Client: The target is a DRBM domain-containing protein from Fomitopsidaceae.

Target sequence: MSTNQDNKPISHWRMELNNIVQKNKALGEVKWDKDYSPHGHQGPWTAVVRINGVEYGTGQGSSKDAAREVAAKMAYEEVVRRLRGE

Starting minibinder: QQEALGPLDPEEREWLEKRRRRYQETYARRMRDLKKNGGPASEYRFAKRNFRRQMRRYDAMLARSQQ

Modelled complex:
Amino acid sequence: MSTNQDNKPISHWRMELNNIVQKNKALGEVKWDKDYSPHGHQGPWTAVVRINGVEYGTGQGSSKDAAREVAAKMAYEEVVRRLRGE
Amino acid sequence: QQEALGPLDPEEREWLEKRRRRYQETYARRMRDLKKNGGPASEYRFAKRNFRRQMRRYDAMLARSQQ
């Protein structure tokens, strides 16, 4: 149970998002916009994820990975809402 | 944890406002395309709800600067 021996977590929610979209291929393709910071590498970073061209999630973080995790969690929740007809 | 970001600086605010505006423009274009192509009502309904939720997210990010 050690995170030091594996790759650093890339995105826990990114994996969850990819899995649920793979299970429901009719939703379309997952695409990520370029991560962005007005000051380059200083952060904070903003990440945006789209599914079939529609923004499903947007997140901010002190790093690219943190921002992507927030965006992926939001997108995952949005996919769940779509699958439940909400 | 959730306070790691701190206040929104002026350049970040301008970037977010510009992106918010572009998202509104892109959304309007997509709605016209859906109407033109005769997309299903369920896709139209979801797009509207998704747009509202994303706009609330942008607004929450912009509200951070008031701290």

Consultant: Every structure and binding outcome we discuss is computed, not measured.

Client: The starting binder is our reference, the best design so far. Its L5 lies against target Q60 and G61, and its R57 against M74. Do L5F and R57F together impair predicted binding?

Consultant: No; binding is left about intact. F5 adds target P44 and S62 to its contacts, while F57 trades M74 for T58, G59 and Q60. Both rings find surface to cover without a net benefit, so the reference stays.

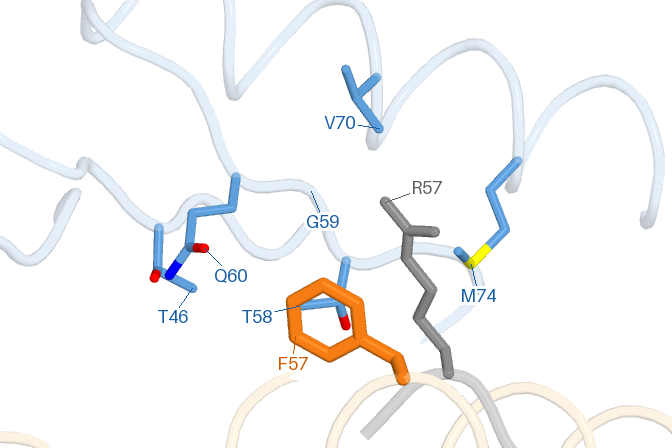
R57F near target T58, G59, Q60 and M74, with the old side chain gray, the new one orange and target residues blue. In every panel, a dashed line is a polar contact in that particular model; some don't hold up in repeat predictions, and the text doesn't count them.

Client: Is predicted binding diminished in the L5E variant, which changes that same loop leucine beside target Q60 and G61?

Consultant: Yes, greatly diminished. The binder has no reliable placement on the target. Possibly this spot cannot compensate a carboxylate for the water it would shed.

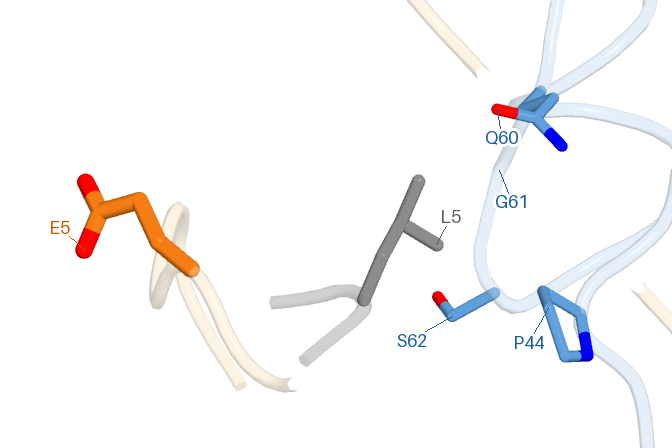
L5E overlaid on the reference pose, near target P44, Q60, G61 and S62.

Client: Binder R49 hydrogen-bonds to the backbone of target E86, and R53 forms a salt bridge with E78 and touches R81. Say we engineer in R49K and R53G. Predicted gain, loss, or no real change?

Consultant: Loss, and the pose is uncertain. Glycine cannot form the salt bridge and tends to destabilize helices, while lysine offers fewer hydrogen bonds than arginine. Either could contribute.

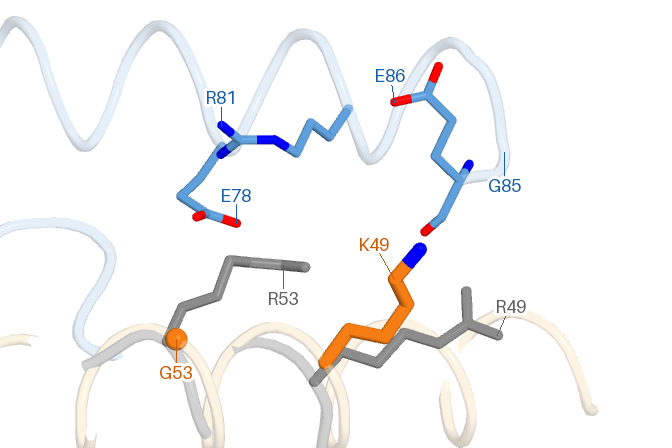
R49K and R53G near target E78, R81, G85 and E86.

Client: Binder R19 forms salt bridges with target D33 and E55 and rests on V48. Gain, loss or no change expected from R19H, with L5P in the loop by Q60?

Consultant: A large loss, with no dependable pose. Histidine is shorter and mostly neutral, so it probably cannot bridge those acids, though proline may also distort the loop.

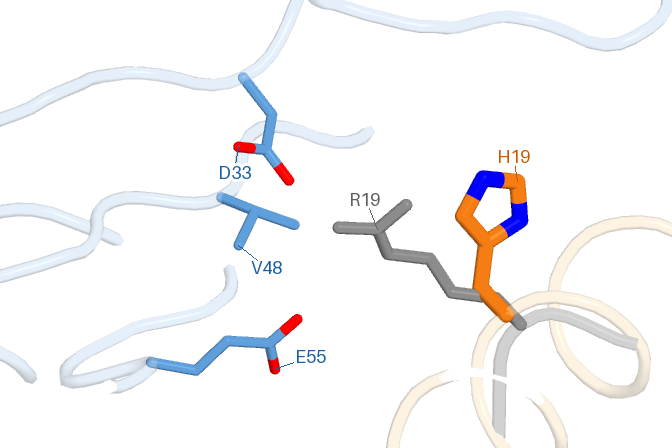
R19H overlaid on the reference pose, near target D33, V48 and E55.

Client: Binder E11 only grazes target P38, while E12 lies against it and hydrogen-bonds to Q60. Do E11R and E12D impair modelled binding?

Consultant: Yes, binding is impaired, and the binder's placement is unclear. Aspartate may be too short to reach target Q60, but its effect cannot be separated from the neighboring charge reversal.

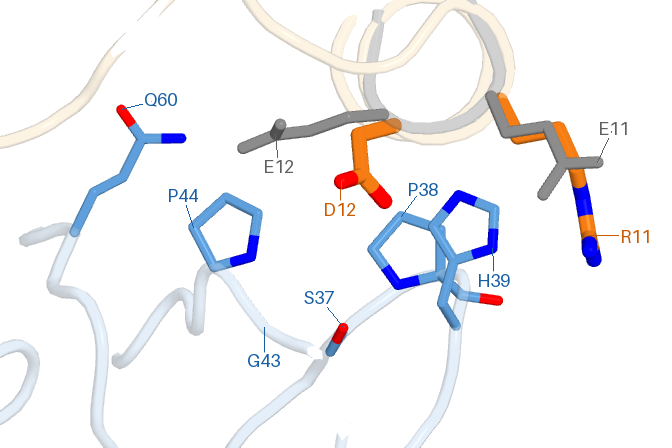
E12D and E11R overlaid on the reference pose, near target P38, H39 and Q60.

Client: Binder Q54 hydrogen-bonds to target E55 and T58. Is predicted binding diminished with Q54L plus E12Y, at the position touching P38 and Q60?

Consultant: No; it is greatly enhanced. Y12 nestles against target Y36, P38 and P44 and hydrogen-bonds to T46 and Q60. L54 covers E55, G57, T58 and M74. Both plausibly bury more nonpolar surface, though the credit cannot be divided. This becomes the reference, carrying both replacements.

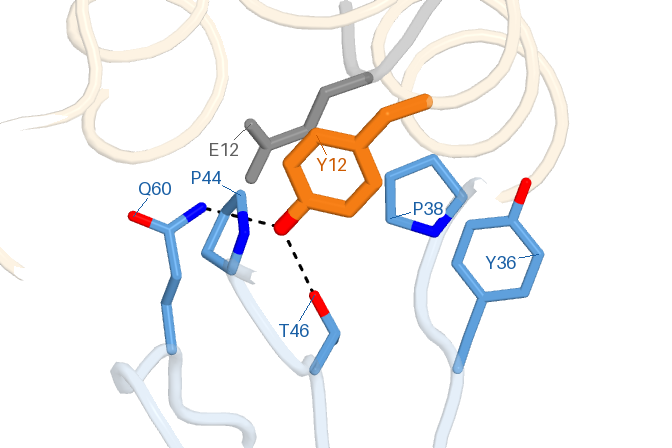
E12Y near target Y36, P38, P44, T46 and Q60.

Client: Binder R53 now forms salt bridges with target E77 and E78 and hydrogen-bonds to the M74 backbone. Say we introduce R53M. Predicted gain, loss, or no real change?

Consultant: Loss. M53 only brushes target M74, E78 and R81. Methionine keeps much of the length but lacks the charge and hydrogen-bond donors, which this acidic stretch of helix seems to need.

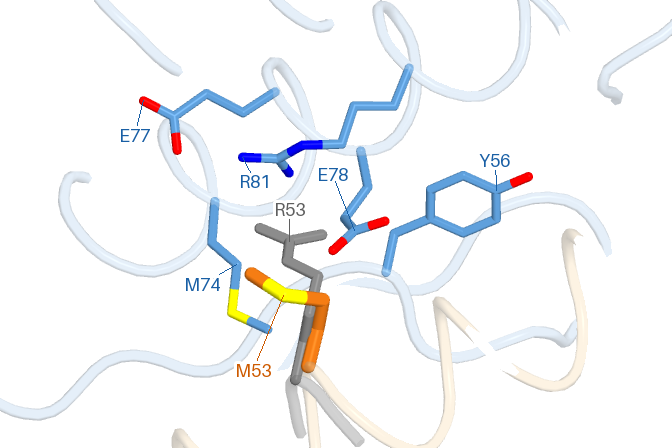
R53M near target M74, E77, E78 and R81.

Client: Binder E11 makes only glancing contact with target Y36 and P38. Gain, loss or no change predicted from E11Y?

Consultant: Essentially no change. Y11 just skims target Y36, apparently too near the rim for its ring to help. The reference keeps E11.

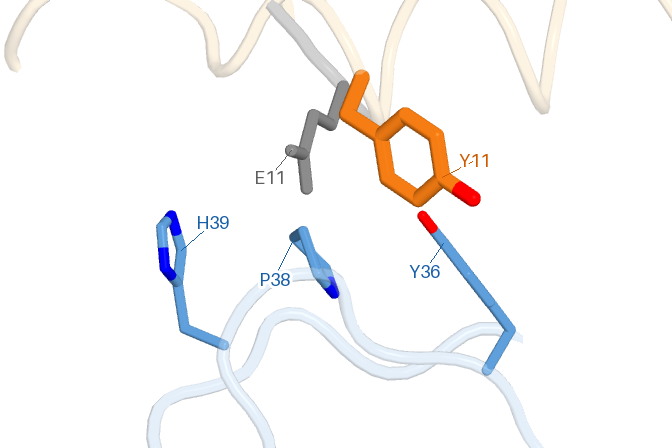
E11Y near target Y36, P38 and H39.

Client: Binder Y12 hydrogen-bonds to target T46 and Q60, and R49 now pairs with E78 as well as the E86 backbone. Do Y12F and R49K impair predicted binding?

Consultant: Yes, severely. F12 still sits among target Y36, P38 and P44 but has no hydroxyl for hydrogen bonding. K49 loses the salt bridge and scarcely reaches E86. These conservative replacements remove polar links on both binder helices, which may explain the drop.

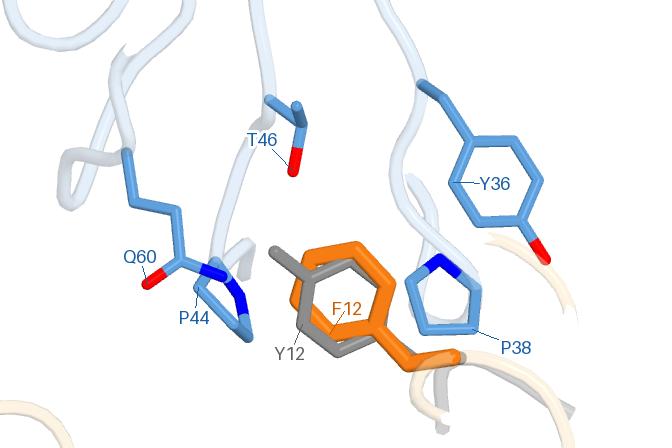
Y12F near target Y36, P38, P44, T46 and Q60.

Client: Is modelled binding diminished in the Y12W variant, which changes the ring lying against target Y36, P38 and P44?

Consultant: No, it is about undiminished. W12 keeps those contacts and hydrogen-bonds to target T46, presumably through its ring NH. The site seems to accept a larger ring that can still donate a hydrogen bond. Y12 stays.

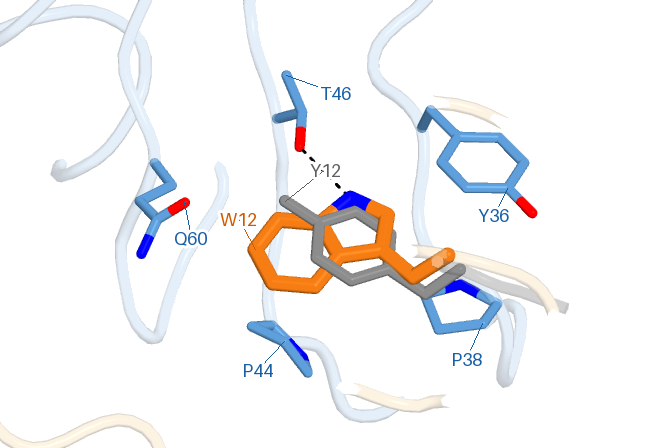
Y12W near target Y36, P38, P44, T46 and Q60.

Client: Binder R45 hydrogen-bonds to the target G85 backbone, and L54 covers E55, G57, T58 and M74. Say we make R45H and L54Y. Predicted gain, loss, or no real change?

Consultant: A large loss, without a trustworthy pose. Tyrosine may be too bulky against the target strand, and histidine may fall short of G85.

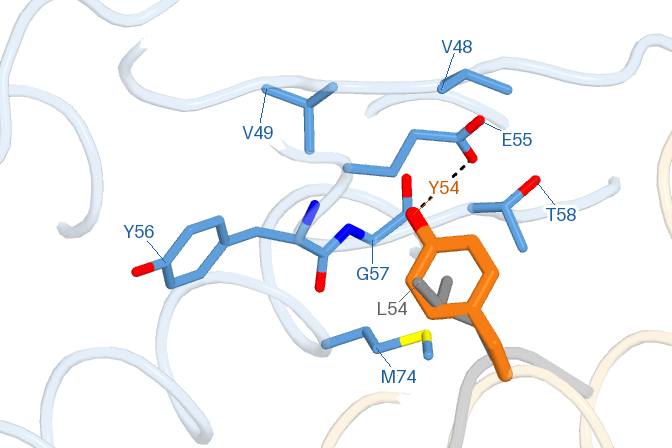
L54Y near target E55, G57, T58 and M74.

Client: Gain, loss or no change expected from E11I, at the edge of target P38, with Y12R, at the ring bonded to T46 and Q60?

Consultant: No real change. R12 touches target P38 and P44 without those hydrogen bonds, while I11 settles onto P38. Binder R53 also gains a hydrogen bond to the target Y56 backbone. These additions may offset what tyrosine supplied. Neither replacement is kept.

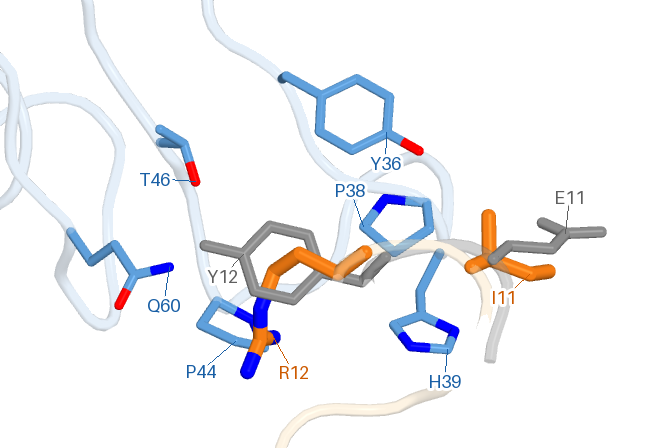
Y12R and E11I near target Y36, P38, P44, T46 and Q60.

Client: Does Y12F alone, removing just the hydroxyl beside target T46 and Q60, impair predicted binding?

Consultant: Yes, binding is impaired, though less than with R49K included. F12 touches target Y36, P38 and T46 but loses P44 and both hydrogen bonds. The hydroxyl appears to matter when nothing compensates, and the comparison suggests R49K adds its own cost.

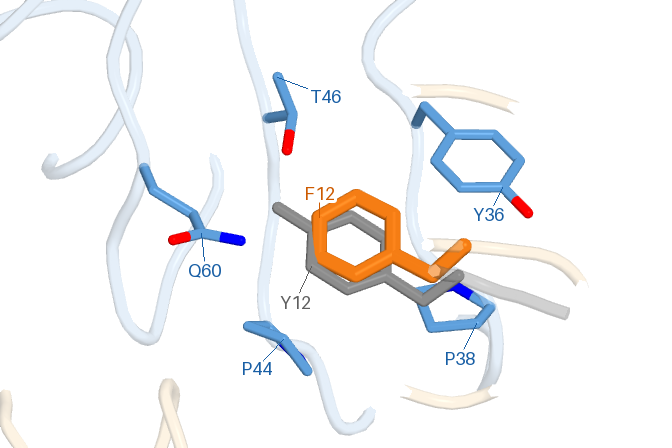
Y12F on its own, near target Y36, P38, P44, T46 and Q60.

Client: Binder W15 rests on target Y36 and T46. Is predicted binding diminished in the W15H variant?

Consultant: No; it is enhanced. H15 touches only target Y36, and binder Y23 regains a contact with E55. The contacts don't readily explain the gain; perhaps a smaller ring fits more easily beside binder Y12. The new reference carries H15.

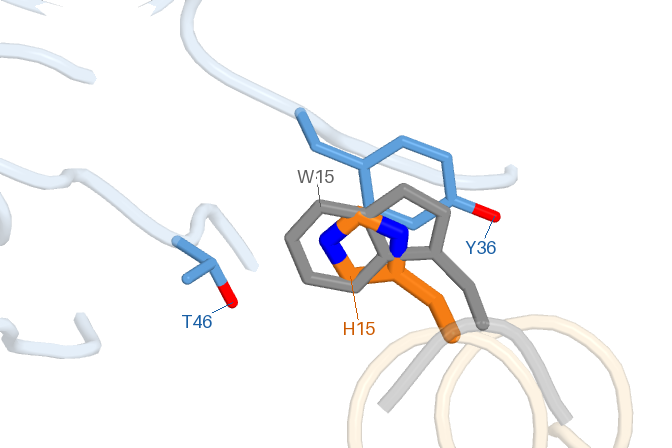
W15H near target Y36 and T46.

Client: Binder L54 lies over target E55, G57 and M74, and M61 over T58, G59 and Q60. Say we engineer in L54V and M61L. Predicted gain, loss, or no real change?

Consultant: A large loss. V54 no longer reaches target G57, and L61 keeps only Q60. Both remain hydrophobic, but the shorter side chains probably leave the strand poorly covered.

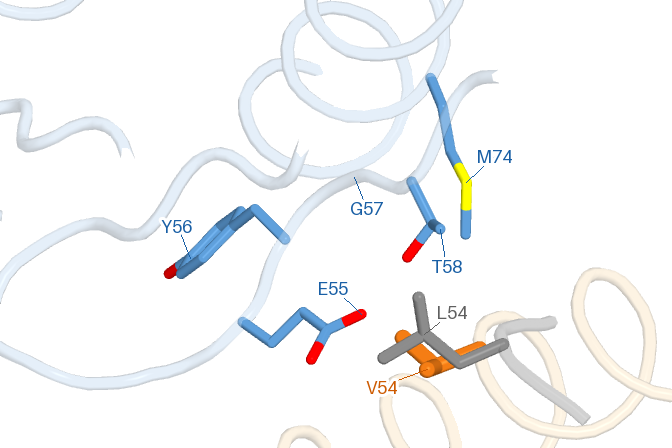
L54V near target E55, G57, T58 and M74.

Client: Binder L5 currently touches target P44 and Q60. Gain, loss or no change predicted from L5A, with L54I at the site over G57?

Consultant: Little change. A5 makes no lasting target contact, while I54 keeps E55, G57 and M74 and adds Y56. Isoleucine seems large enough here. Loop packing at binder position 5 looks dispensable, so glutamate's earlier cost may reflect its charge. The reference stands.

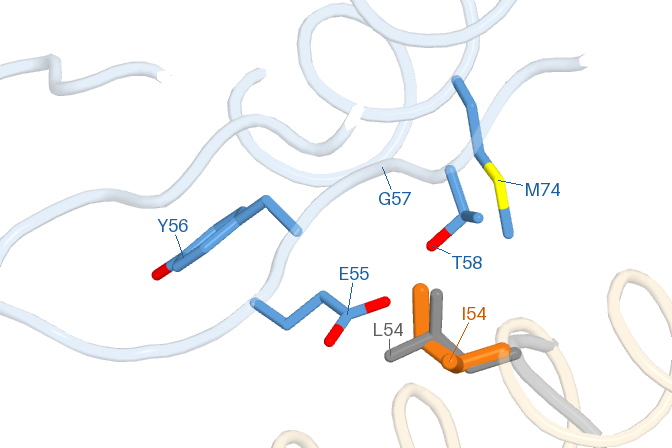
L54I near target E55, Y56, G57 and M74.

Client: Binder R49 pairs with target E78 and lies alongside R81. Does R49E, with L54Q restoring the original residue near M74, impair modelled binding?

Consultant: Yes, greatly. E49 has no stable contact, perhaps because target E78 repels it. Q54 hydrogen-bonds to T58 but gives up leucine's packing, and binder R53 loses its hold on M74. Both replacements could share responsibility.

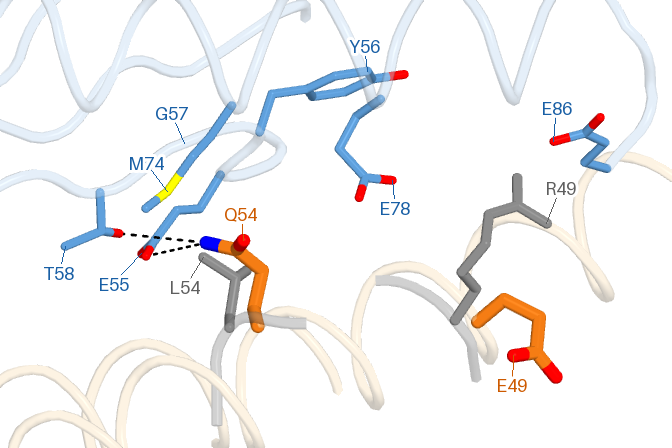
L54Q and R49E near target E55, G57, T58, M74, E78 and E86.

Client: Binder L5 touches target P44 and Q60, and Y23 touches E55. Is predicted binding diminished with L5F and Y23M?

Consultant: No; it is enhanced, and both enter the reference. F5 rests on target P44 alone, and M23 keeps the E55 contact. A ring can stack well on proline, and flexible methionine may fit more easily, but no new contact explains the gain or shows which replacement matters.

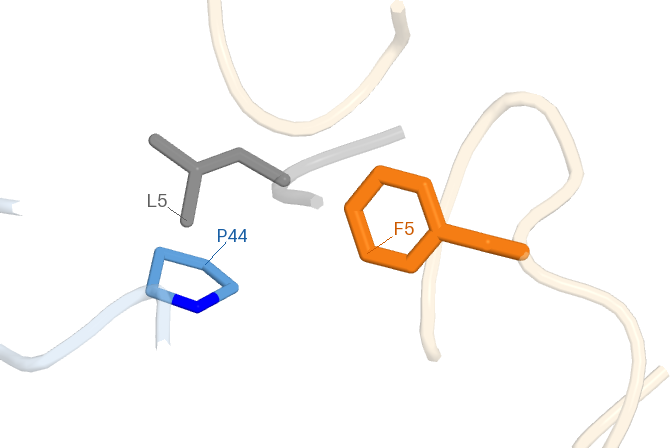
L5F near target P44, with the previous binder overlaid on the new pose.

Client: Which design is best overall?

Consultant: That one, carrying L5F, E12Y, W15H, Y23M and Q54L. It is predicted to bind far better than the start, with a confidently modelled interface.

Final sequence: QQEAFGPLDPEYREHLEKRRRRMQETYARRMRDLKKNGGPASEYRFAKRNFRRLMRRYDAMLARSQQ

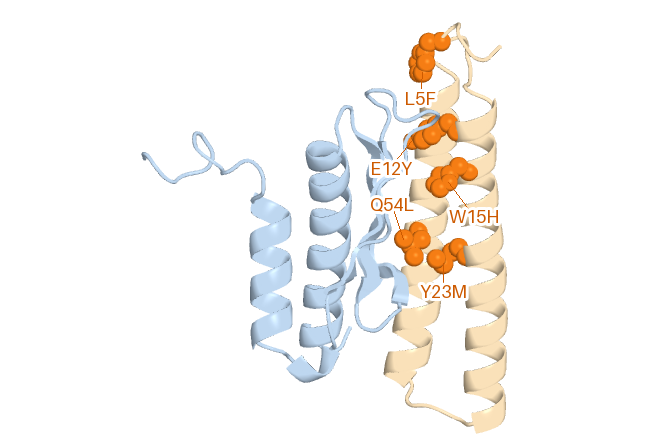
The final complex, with the target pale blue, the binder pale orange and side chains that differ from the start as orange spheres.

Client: What does this target want from a binder?

Consultant: The predictions favor tyrosine or tryptophan at binder position 12, covering target Y36, P38 and P44 while hydrogen-bonding to T46. They favor leucine or isoleucine at 54, over target G57 and M74, and arginines at 49 and 53, facing E78. Histidine at 15 does better than tryptophan, and phenylalanine at 5 with methionine at 23 helps as a pair. Binder position 11 looks tolerant.

In the model, binder R19 also pairs with target D33, F46 covers V54 and Y56, and M61 covers T58 and Q60, though their individual contributions are untested.

The predictions argue against glutamate at binder position 5, phenylalanine at 12, and giving up arginine at 49 or 53. Valine, tyrosine and glutamine at 54 also look risky, although each loss there comes alongside a second replacement.